# Antibody variants against the Ferrimicrobium ATP synthase epsilon chain

This site on the epsilon chain of Ferrimicrobium ATP synthase posed a mixed chemical problem. A few hydrophobic side chains lay among carboxylates, arginines and exposed backbone, so an antibody Fv had to cover the nonpolar surface while compensating polar groups for the water they lost.

Target sequence: MATETFNLVIANPELVLLDEEVESLTLRSALGDVAFLAHHAPFVGEVEVCLATVARAQGDSFQIVIDGGLVRAGGNRVVVLANDAELASNVEQESLDRRRQRYEERVAELDDSLADTERRSLELRASLID

Starting Fv: VH: QVQLVQSGAEVKKPGASVKVSCKAFGYHFIVSLIHWVRQAPGQGLEWVGWIIGNNGKTRYAQKFQGRVTMTRDTSISTAYMELSRLRSDDTAVYYCARGQDNVKRHNLAYWGQGTMVTVSS VL: DIQMTQSPSSVSASVGDRVTIACQASQSVYSRLNWYQQRPGKAPQLLIYKASNLQSGVPSRFSGSGSGTDFTLTINSLQPEDFATYYCQQAYGRALTFGGGTKLEIK

Computed backbone of the complex, before any changes:
């Protein structure tokens, strides 16, 4: 079905991963699963570690790993400020191994909440590989 | 509709190089991997490698390591495979292929039409 | 690399027959096993993914089973369009590998 679009921005502290017109975004918020469509009511929430789904026109869709963050909807625009994010297709064993090693080297220095978030990030990526 | 369109047939001499292109239509090129698979006349399928559209990272079958280079140009949604130091046993049809989606990356649902590369003296 | 062994290398059958093609991996690939059909002069087409899931548009007379190292493709009630070559492919290892193929010929 022909659908209206909204502007979606997904960024981490270093770069903008995505900035384009899309038909929908589905992700896991702290309050449960949420879907954003064109002209979504104003919303602000925390994003959990999740596999978000972006749908573009003509049935084209793809998935992005989001490692927690914030989402804001308003003005026909949705902005996700992710702690980290990457296309699901970028996830592979070598990059996962490097991420796991960094976690193991630093886990004693992370507070419990951050350590738990990173563990969930690793588990999500492991599930995409196998 | 997802479609992969490859460059035309090539005839090369031993020792030369060949570069085959694969242009993608109907999906967001950078979100997925492109695989390359070849098939010698009358033979089975042989995986050559893949390239990630977004970051250009590659993995090659060990048999081709050192002779194959895969690249892409995101501005024209095109992947490339270059094979150097060609031998007569590199004569084959070379296919590009894409997975079902950017999560099911290795279940090759979409295939190019194939590019025949003939290596003869 | 994980080696994939297909058997038989060829089979002759008649329209309406039931045909079974086997694929064996040199180590466990769990359920990460795909099946392809290739008609002469054409690119392969995905039939079955993850051992037993039918790709969209594939007739229900095709089915897949197995896990670990031993996998089977079954074609019930062969149709004229099913005479082609069939390949298995594992998607678990660091390198993707295909079986040697099984040519299904009309008797």
């Amino acid at each position: 079905m022909a659908t209206e679009t909204f502007n979606l921005v997904i960024a981490n502290p270093e770069l903008v991963l995505l900035d384009e017109e899309v038909e929908s975004l589905t992700l896991r918020s702290a309050l449960g699963d949420v879907a954003f469509l064109a002209h979504h009511a104003p919303f602000v929430g925390e994003v959990e570690v999740c596999l978000a789904t972006v749908a573009r026109a003509q049935g084209d869709s793809f998935q992005i790993v989001i490692d927690g963050g914030l989402v804001r909807a308003g003005g026909n625009r949705v902005v996700v400020l992710a702690n980290d994010a990457e296309l699901a297709s970028n996830v592979e064993q070598e990059s996962l191994d490097r991420r796991r090693q960094r976690y193991e080297e630093r886990v004693a220095e992370l507070d419990d909440s951050l350590a738990d978030t990173e563990r969930r990030s690793l588990e999500l990526r492991a599930s995409l590989i196998d | 509709q997802v479609q992969l369109v490859q460059s035309g047939a090539e005839v090369k001499k031993p020792g030369a190089s060949v570069k085959v292109s694969c242009k993608a239509f109907g999906y967001h090129f950078i979100v997925s991997l492109i695989h390359w698979v070849r098939q010698a006349p009358g033979q089975g399928l042989e995986w050559v490698g893949w390239i990630i559209g977004n970051n250009g990272k590659t993995r090659y079958a060990q048999k081709f390591q050192g002779r194959v280079t895969m690249t892409r140009d995101t501005s024209i949604s095109t992947a490339y495979m270059e094979l150097s130091r060609l031998r007569s046993d590199d004569t084959a049809v070379y296919y590009c292929a894409r997975g079902q989606d950017n999560v099911k990356r290795h279940n090759l649902a979409y295939w190019g039409q194939g590019t025949m590369v003939t290596v003869s003296s | 690399d994980i080696q994939m062994t297909q058997s038989p290398s060829s089979v002759s059958a008649s329209v309406g027959d039931r045909v079974t093609i086997a694929c064996q991996a040199s180590q466990s690939v769990y359920s990460r096993l795909n099946w392809y059909q290739q008609r002469p002069g054409k690119a392969p087409q995905l039939l079955i993914y993850k051992a037993s899931n039918l790709q969209s548009g594939v007739p229900s007379r095709f089915s897949g089973s197995g896990s670990g190292t031993d996998f089977t493709l079954t074609i019930n009630s062969l149709q004229p369009e099913d005479f082609a070559t069939y390949y298995c492919q594992q998607a678990y290892g660091r390198a993707l590998t295909f079986g040697g193929g099984t040519k299904l010929e009309i008797k």

Residues are numbered sequentially along each chain, with antibody residues marked VH or VL. All structures and binding outcomes here were predicted by computation, and none was measured.

## VH H28E and R59K

For the variant carrying VH H28E and R59K, predicted association was strongly disfavored relative to the starting design. In CDR-H1, VH His28 had hydrogen-bonded to target Glu20, lain against Arg56 and Phe62, and bonded through its backbone to Asp60. In CDR-H2, VH Arg59 had formed a salt bridge with target Glu92.

The variant had no reliable pose. A glutamate near two target carboxylates could have been repelled, but the substitutions were not tested separately. Neither was kept.

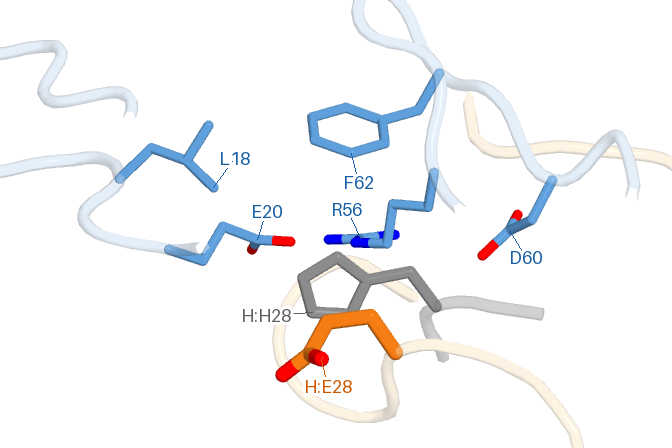
VH H28E, with the old side chain gray, the new one orange, and target Leu18, Glu20, Arg56, Asp60 and Phe62 blue. Here and below, any dashes link polar atoms that lie close in one sampled model; the text counts only contacts that most of the models share.

## VH H28L and N102D

There was reason to expect that VH H28L with N102D made binding weaker. VH Asn102, in CDR-H3, had rested on target Phe62, hydrogen-bonded to the Gln63 backbone and paired backbone to backbone with Ser89. Aspartate introduced a charge there, while leucine removed the polar ring of VH His28. With the new pose uncertain, neither could be blamed individually, and the pair was dropped.

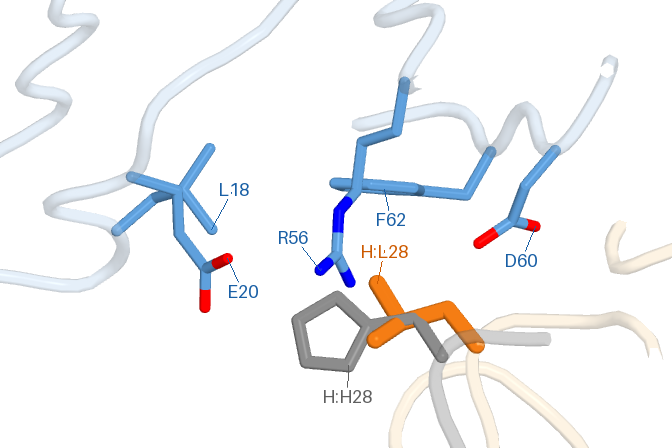
VH H28L beside target Leu18, Glu20, Arg56, Asp60 and Phe62.

## VH N54G and V103F

The binding prediction for VH N54G with V103F was a large loss. VH Asn54 in CDR-H2 had touched target Leu87 and hydrogen-bonded to Asn90, while VH Val103 in CDR-H3 had fitted against target Gln63 and Leu128. Glycine removed a side chain and phenylalanine may have crowded its neighbors, but no dependable structure emerged to distinguish these explanations. The starting design stayed.

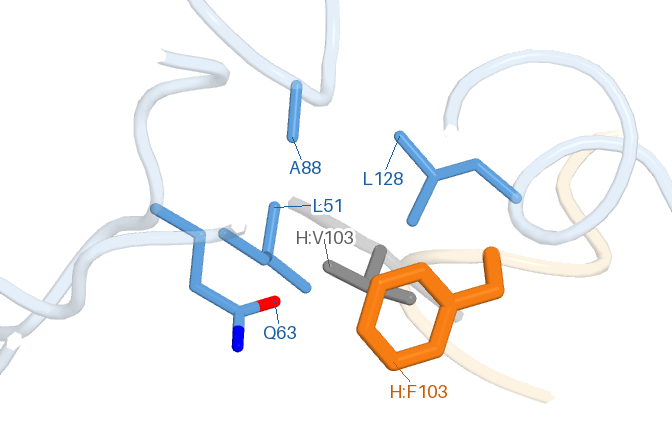
VH V103F among target Leu51, Gln63, Ala88 and Leu128.

## VH N102S

With VH N102S alone, modelled association was strongly disfavored, and the substitution was set aside. The complex could not be placed with confidence. Serine, although polar, was perhaps too short to reach both target Phe62 and the Gln63 backbone as asparagine had.

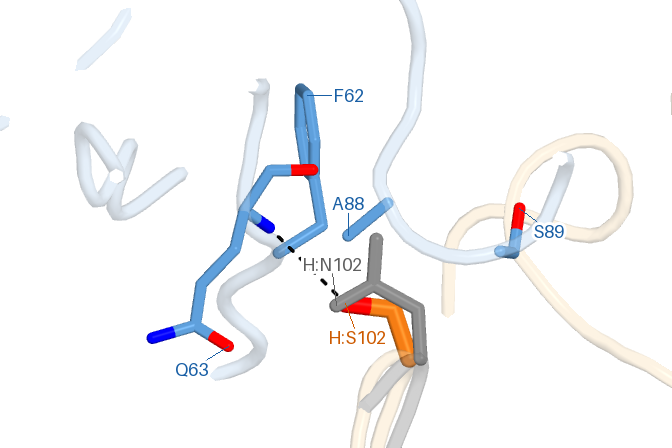
VH N102S with target Phe62, Gln63, Ala88 and Ser89.

## VH R105L

VH R105L was expected to make binding much weaker and was not retained. This CDR-H3 arginine had leaned on target Ser89 and hydrogen-bonded to the backbones of Ser89 and Val91. Leucine's side chain cannot donate such bonds, a plausible cause, although no trustworthy pose was available to check it.

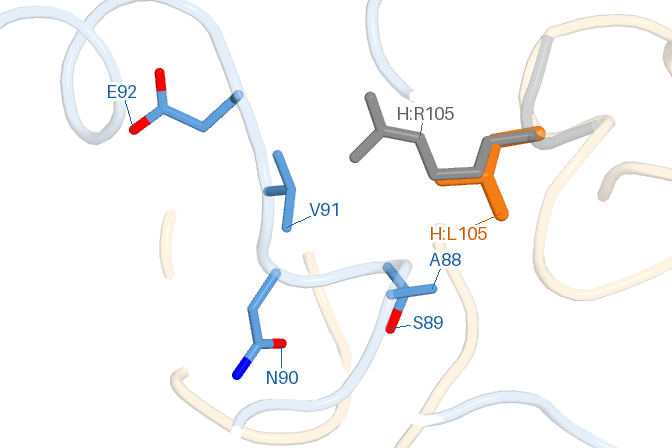
VH R105L laid onto the earlier design's pose, beside target Ala88 through Glu92.

## VH I52N

The computed binding outcome for VH I52N was a large gain. In CDR-H2, isoleucine had merely rested against target Asn90, whereas asparagine hydrogen-bonded to it. Giving that amide a polar partner probably helped offset its loss of water. Elsewhere, VL Arg32 gained a hydrogen bond to the backbone of target Ile129, and VH Lys57 no longer sat near the like charge of target Arg98. This variant became the working design.

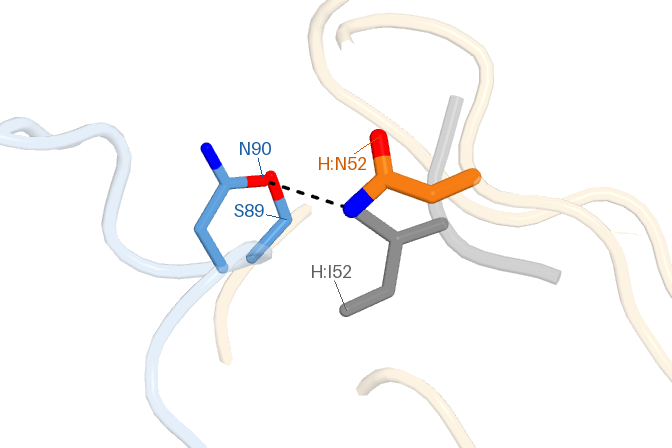
VH I52N next to target Ser89 and Asn90.

## VH G26R

For the variant carrying VH G26R, predicted association was disfavored relative to the working design. Glycine in CDR-H1 had only grazed target Asp60, and arginine found no lasting partner, so the contacts did not explain the loss. The loop may have needed glycine's backbone freedom, and glycine stayed.

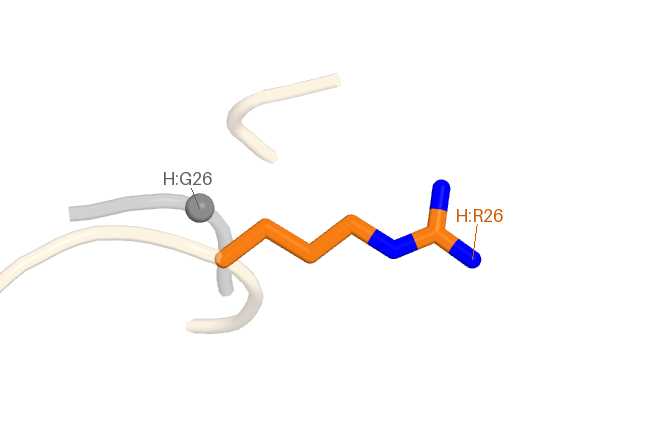
VH G26R, with no target residue close enough to be drawn.

## VH Y27Q

There was reason to expect much weaker binding with VH Y27Q. The CDR-H1 tyrosine had brushed target Arg56 and Asp60, while glutamine brushed only Asp60. VH His28 gained a hydrogen bond to target Arg56 but lost its packing against Glu20, and VH Trp50 lost its packing against target Glu92. These indirect effects suggested that the ring supported the loop's position. The substitution was discarded.

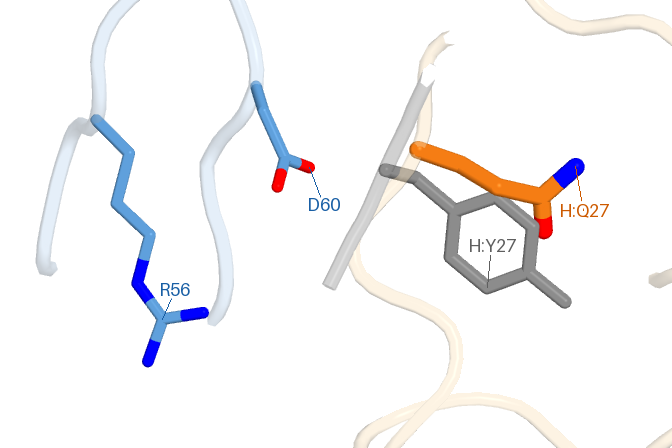
VH Y27Q near target Arg56 and Asp60.

## VH Y27P

The binding prediction for VH Y27P was a large loss. Proline made fuller contact with target Asp60 than tyrosine had, but neighboring VH His28 lost its hydrogen bond and packing with target Glu20, along with its backbone bond to Asp60. As with glutamine, removing the aromatic ring seemed to disturb the next residue, and tyrosine was retained.

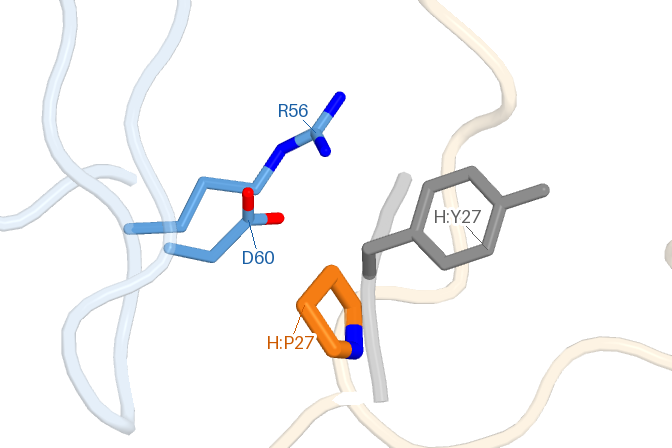
VH Y27P near target Arg56 and Asp60.

## VH K57R and R105S

With VH K57R and R105S, computed association was strongly disfavored, leaving the working design unchanged. VH Lys57 in CDR-H2 had formed salt bridges with target Glu92 and Glu94, and VH Arg105 had bonded to the backbone of target Ser89. The variant's pose was unresolved. K57R preserved charge whereas R105S sacrificed charge and reach, so the earlier leucine result made R105S the likelier suspect, without proving it.

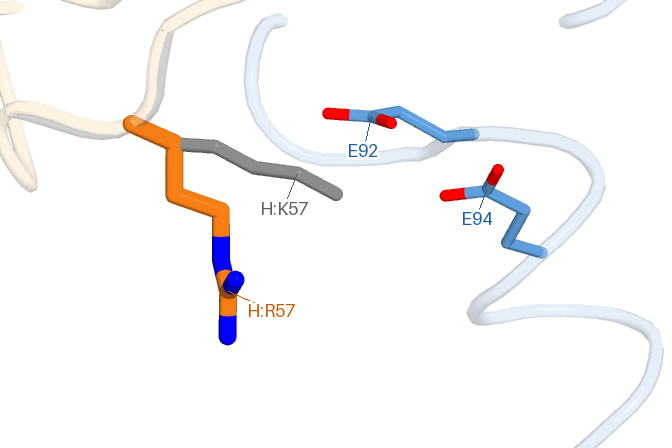
VH K57R laid onto the earlier design's pose, beside target Glu92 and Glu94.

## VH N102D

On its own, VH N102D was expected to weaken binding. Aspartate preserved the contacts with target Phe62 and the Gln63 backbone and added a hydrogen bond to Gln63. However, the backbone pairing with target Ser89 disappeared, as did the packing of VH Val103 against target Gln63. Together with the serine result, this suggested that both length and neutrality mattered, and asparagine stayed.

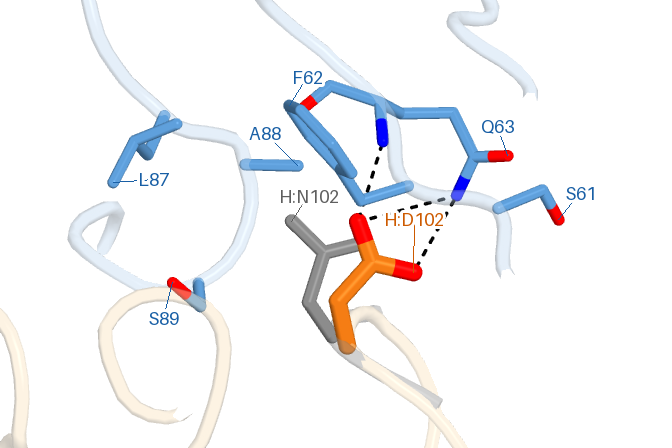
VH N102D with target Phe62, Gln63, Ser89 and their neighbors.

## VH N52Y

The modelled binding outcome for VH N52Y was a loss. Asparagine had bonded only to target Asn90, while tyrosine packed against and hydrogen-bonded to both Ser89 and Asn90. Yet VH Asn54 lost its contact with target Leu87 and its bond to Asn90, and VH Trp50 no longer lay against target Glu92. The bulky ring apparently cost its neighbors more than it contributed, and it was not carried forward.

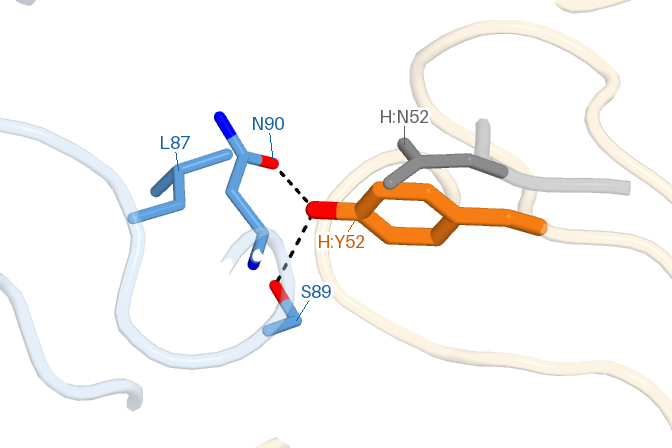
VH N52Y beside target Leu87, Ser89 and Asn90.

## VH R105K

For the variant carrying VH R105K, predicted association was favored over the working design, which it replaced. Lysine still lay against target Ser89 but hydrogen-bonded to the backbone of Val91 instead of Ser89. Unlike leucine or serine, it preserved a long, positively charged donor suited to backbone carbonyls. The contacts did not show why it surpassed arginine, particularly as VH Lys57 again approached target Arg98.

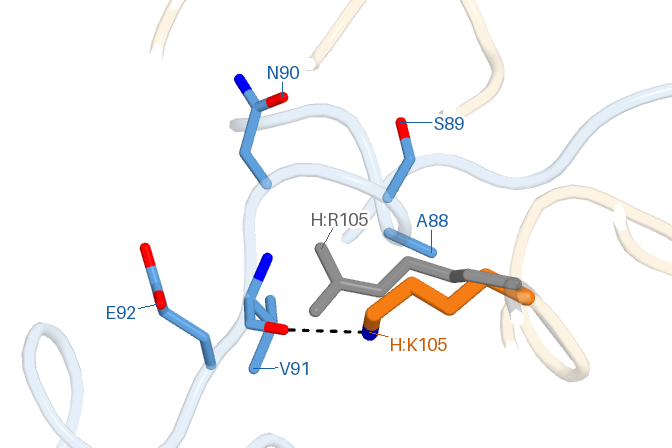
VH R105K alongside target Ala88 through Glu92.

## VH H28L and S32A

There was reason to expect that VH H28L with S32A made binding stronger, and both CDR-H1 substitutions were kept. Leucine gave up histidine's hydrogen bond to target Glu20 but preserved the packing against Glu20, Arg56 and Phe62 and the backbone bond to Asp60. VH Ala32, like serine before it, only skimmed target Ser89, while VH Lys105 gained a bond to that residue's backbone.

Leucine may have suited the aromatic and aliphatic surfaces there, but neither substitution could be credited alone. The earlier loss with H28L and N102D now seemed more plausibly due to the aspartate.

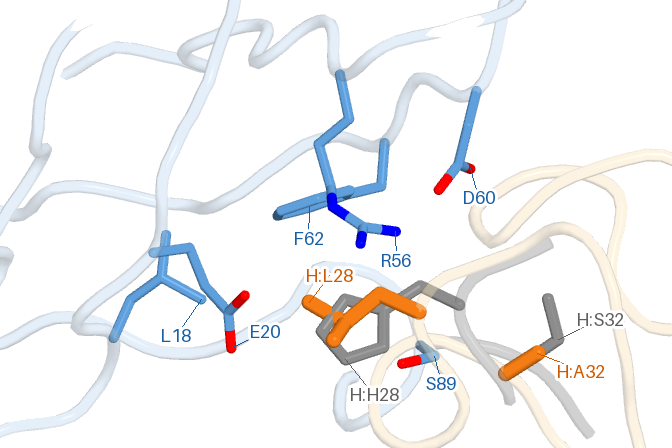
VH H28L and S32A with target Leu18, Glu20, Arg56, Asp60, Phe62 and Ser89.

## The resulting design and the target's preferences

The best design combined VH H28L, S32A, I52N and R105K. It had a confidently modelled interface and was predicted to bind far better than the start.

Final Fv: VH: QVQLVQSGAEVKKPGASVKVSCKAFGYLFIVALIHWVRQAPGQGLEWVGWINGNNGKTRYAQKFQGRVTMTRDTSISTAYMELSRLRSDDTAVYYCARGQDNVKKHNLAYWGQGTMVTVSS VL: DIQMTQSPSSVSASVGDRVTIACQASQSVYSRLNWYQQRPGKAPQLLIYKASNLQSGVPSRFSGSGSGTDFTLTINSLQPEDFATYYCQQAYGRALTFGGGTKLEIK

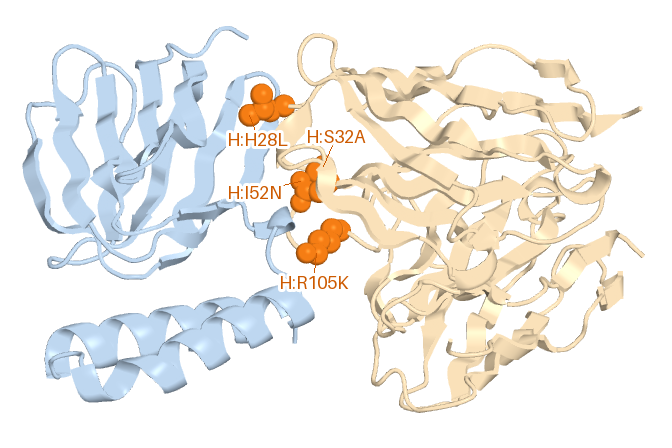
The whole final complex, with the target pale blue, the binder pale orange and side chains that differ from the start as orange spheres.

The predictions favored modest nonpolar side chains over target Phe62, Leu87 and Leu128, supplied by VH Leu28, Val31 and Val103. They favored compact, neutral amides at VH 52 and 54, facing target Asn90, and at VH 102, spanning target Gln63 and Ser89. A long cationic donor, preferably lysine, suited VH 105 against the target backbone. Around these, VH Lys57 and Arg59 and VL Arg32 and Arg94 met the acidic rim of target Glu92, Glu94 and Asp130. Among these contact positions, only VH 52, 102 and 105 were tested singly.

The predictions argued against replacing VH Gly26 or Tyr27 despite their scant contacts, against hydrophobic or bulky residues at VH 52, against shortening VH 102 or making it acidic, and against removing the charge at VH 105. Extra contacts at one position were not favored when they came at a neighbor's expense.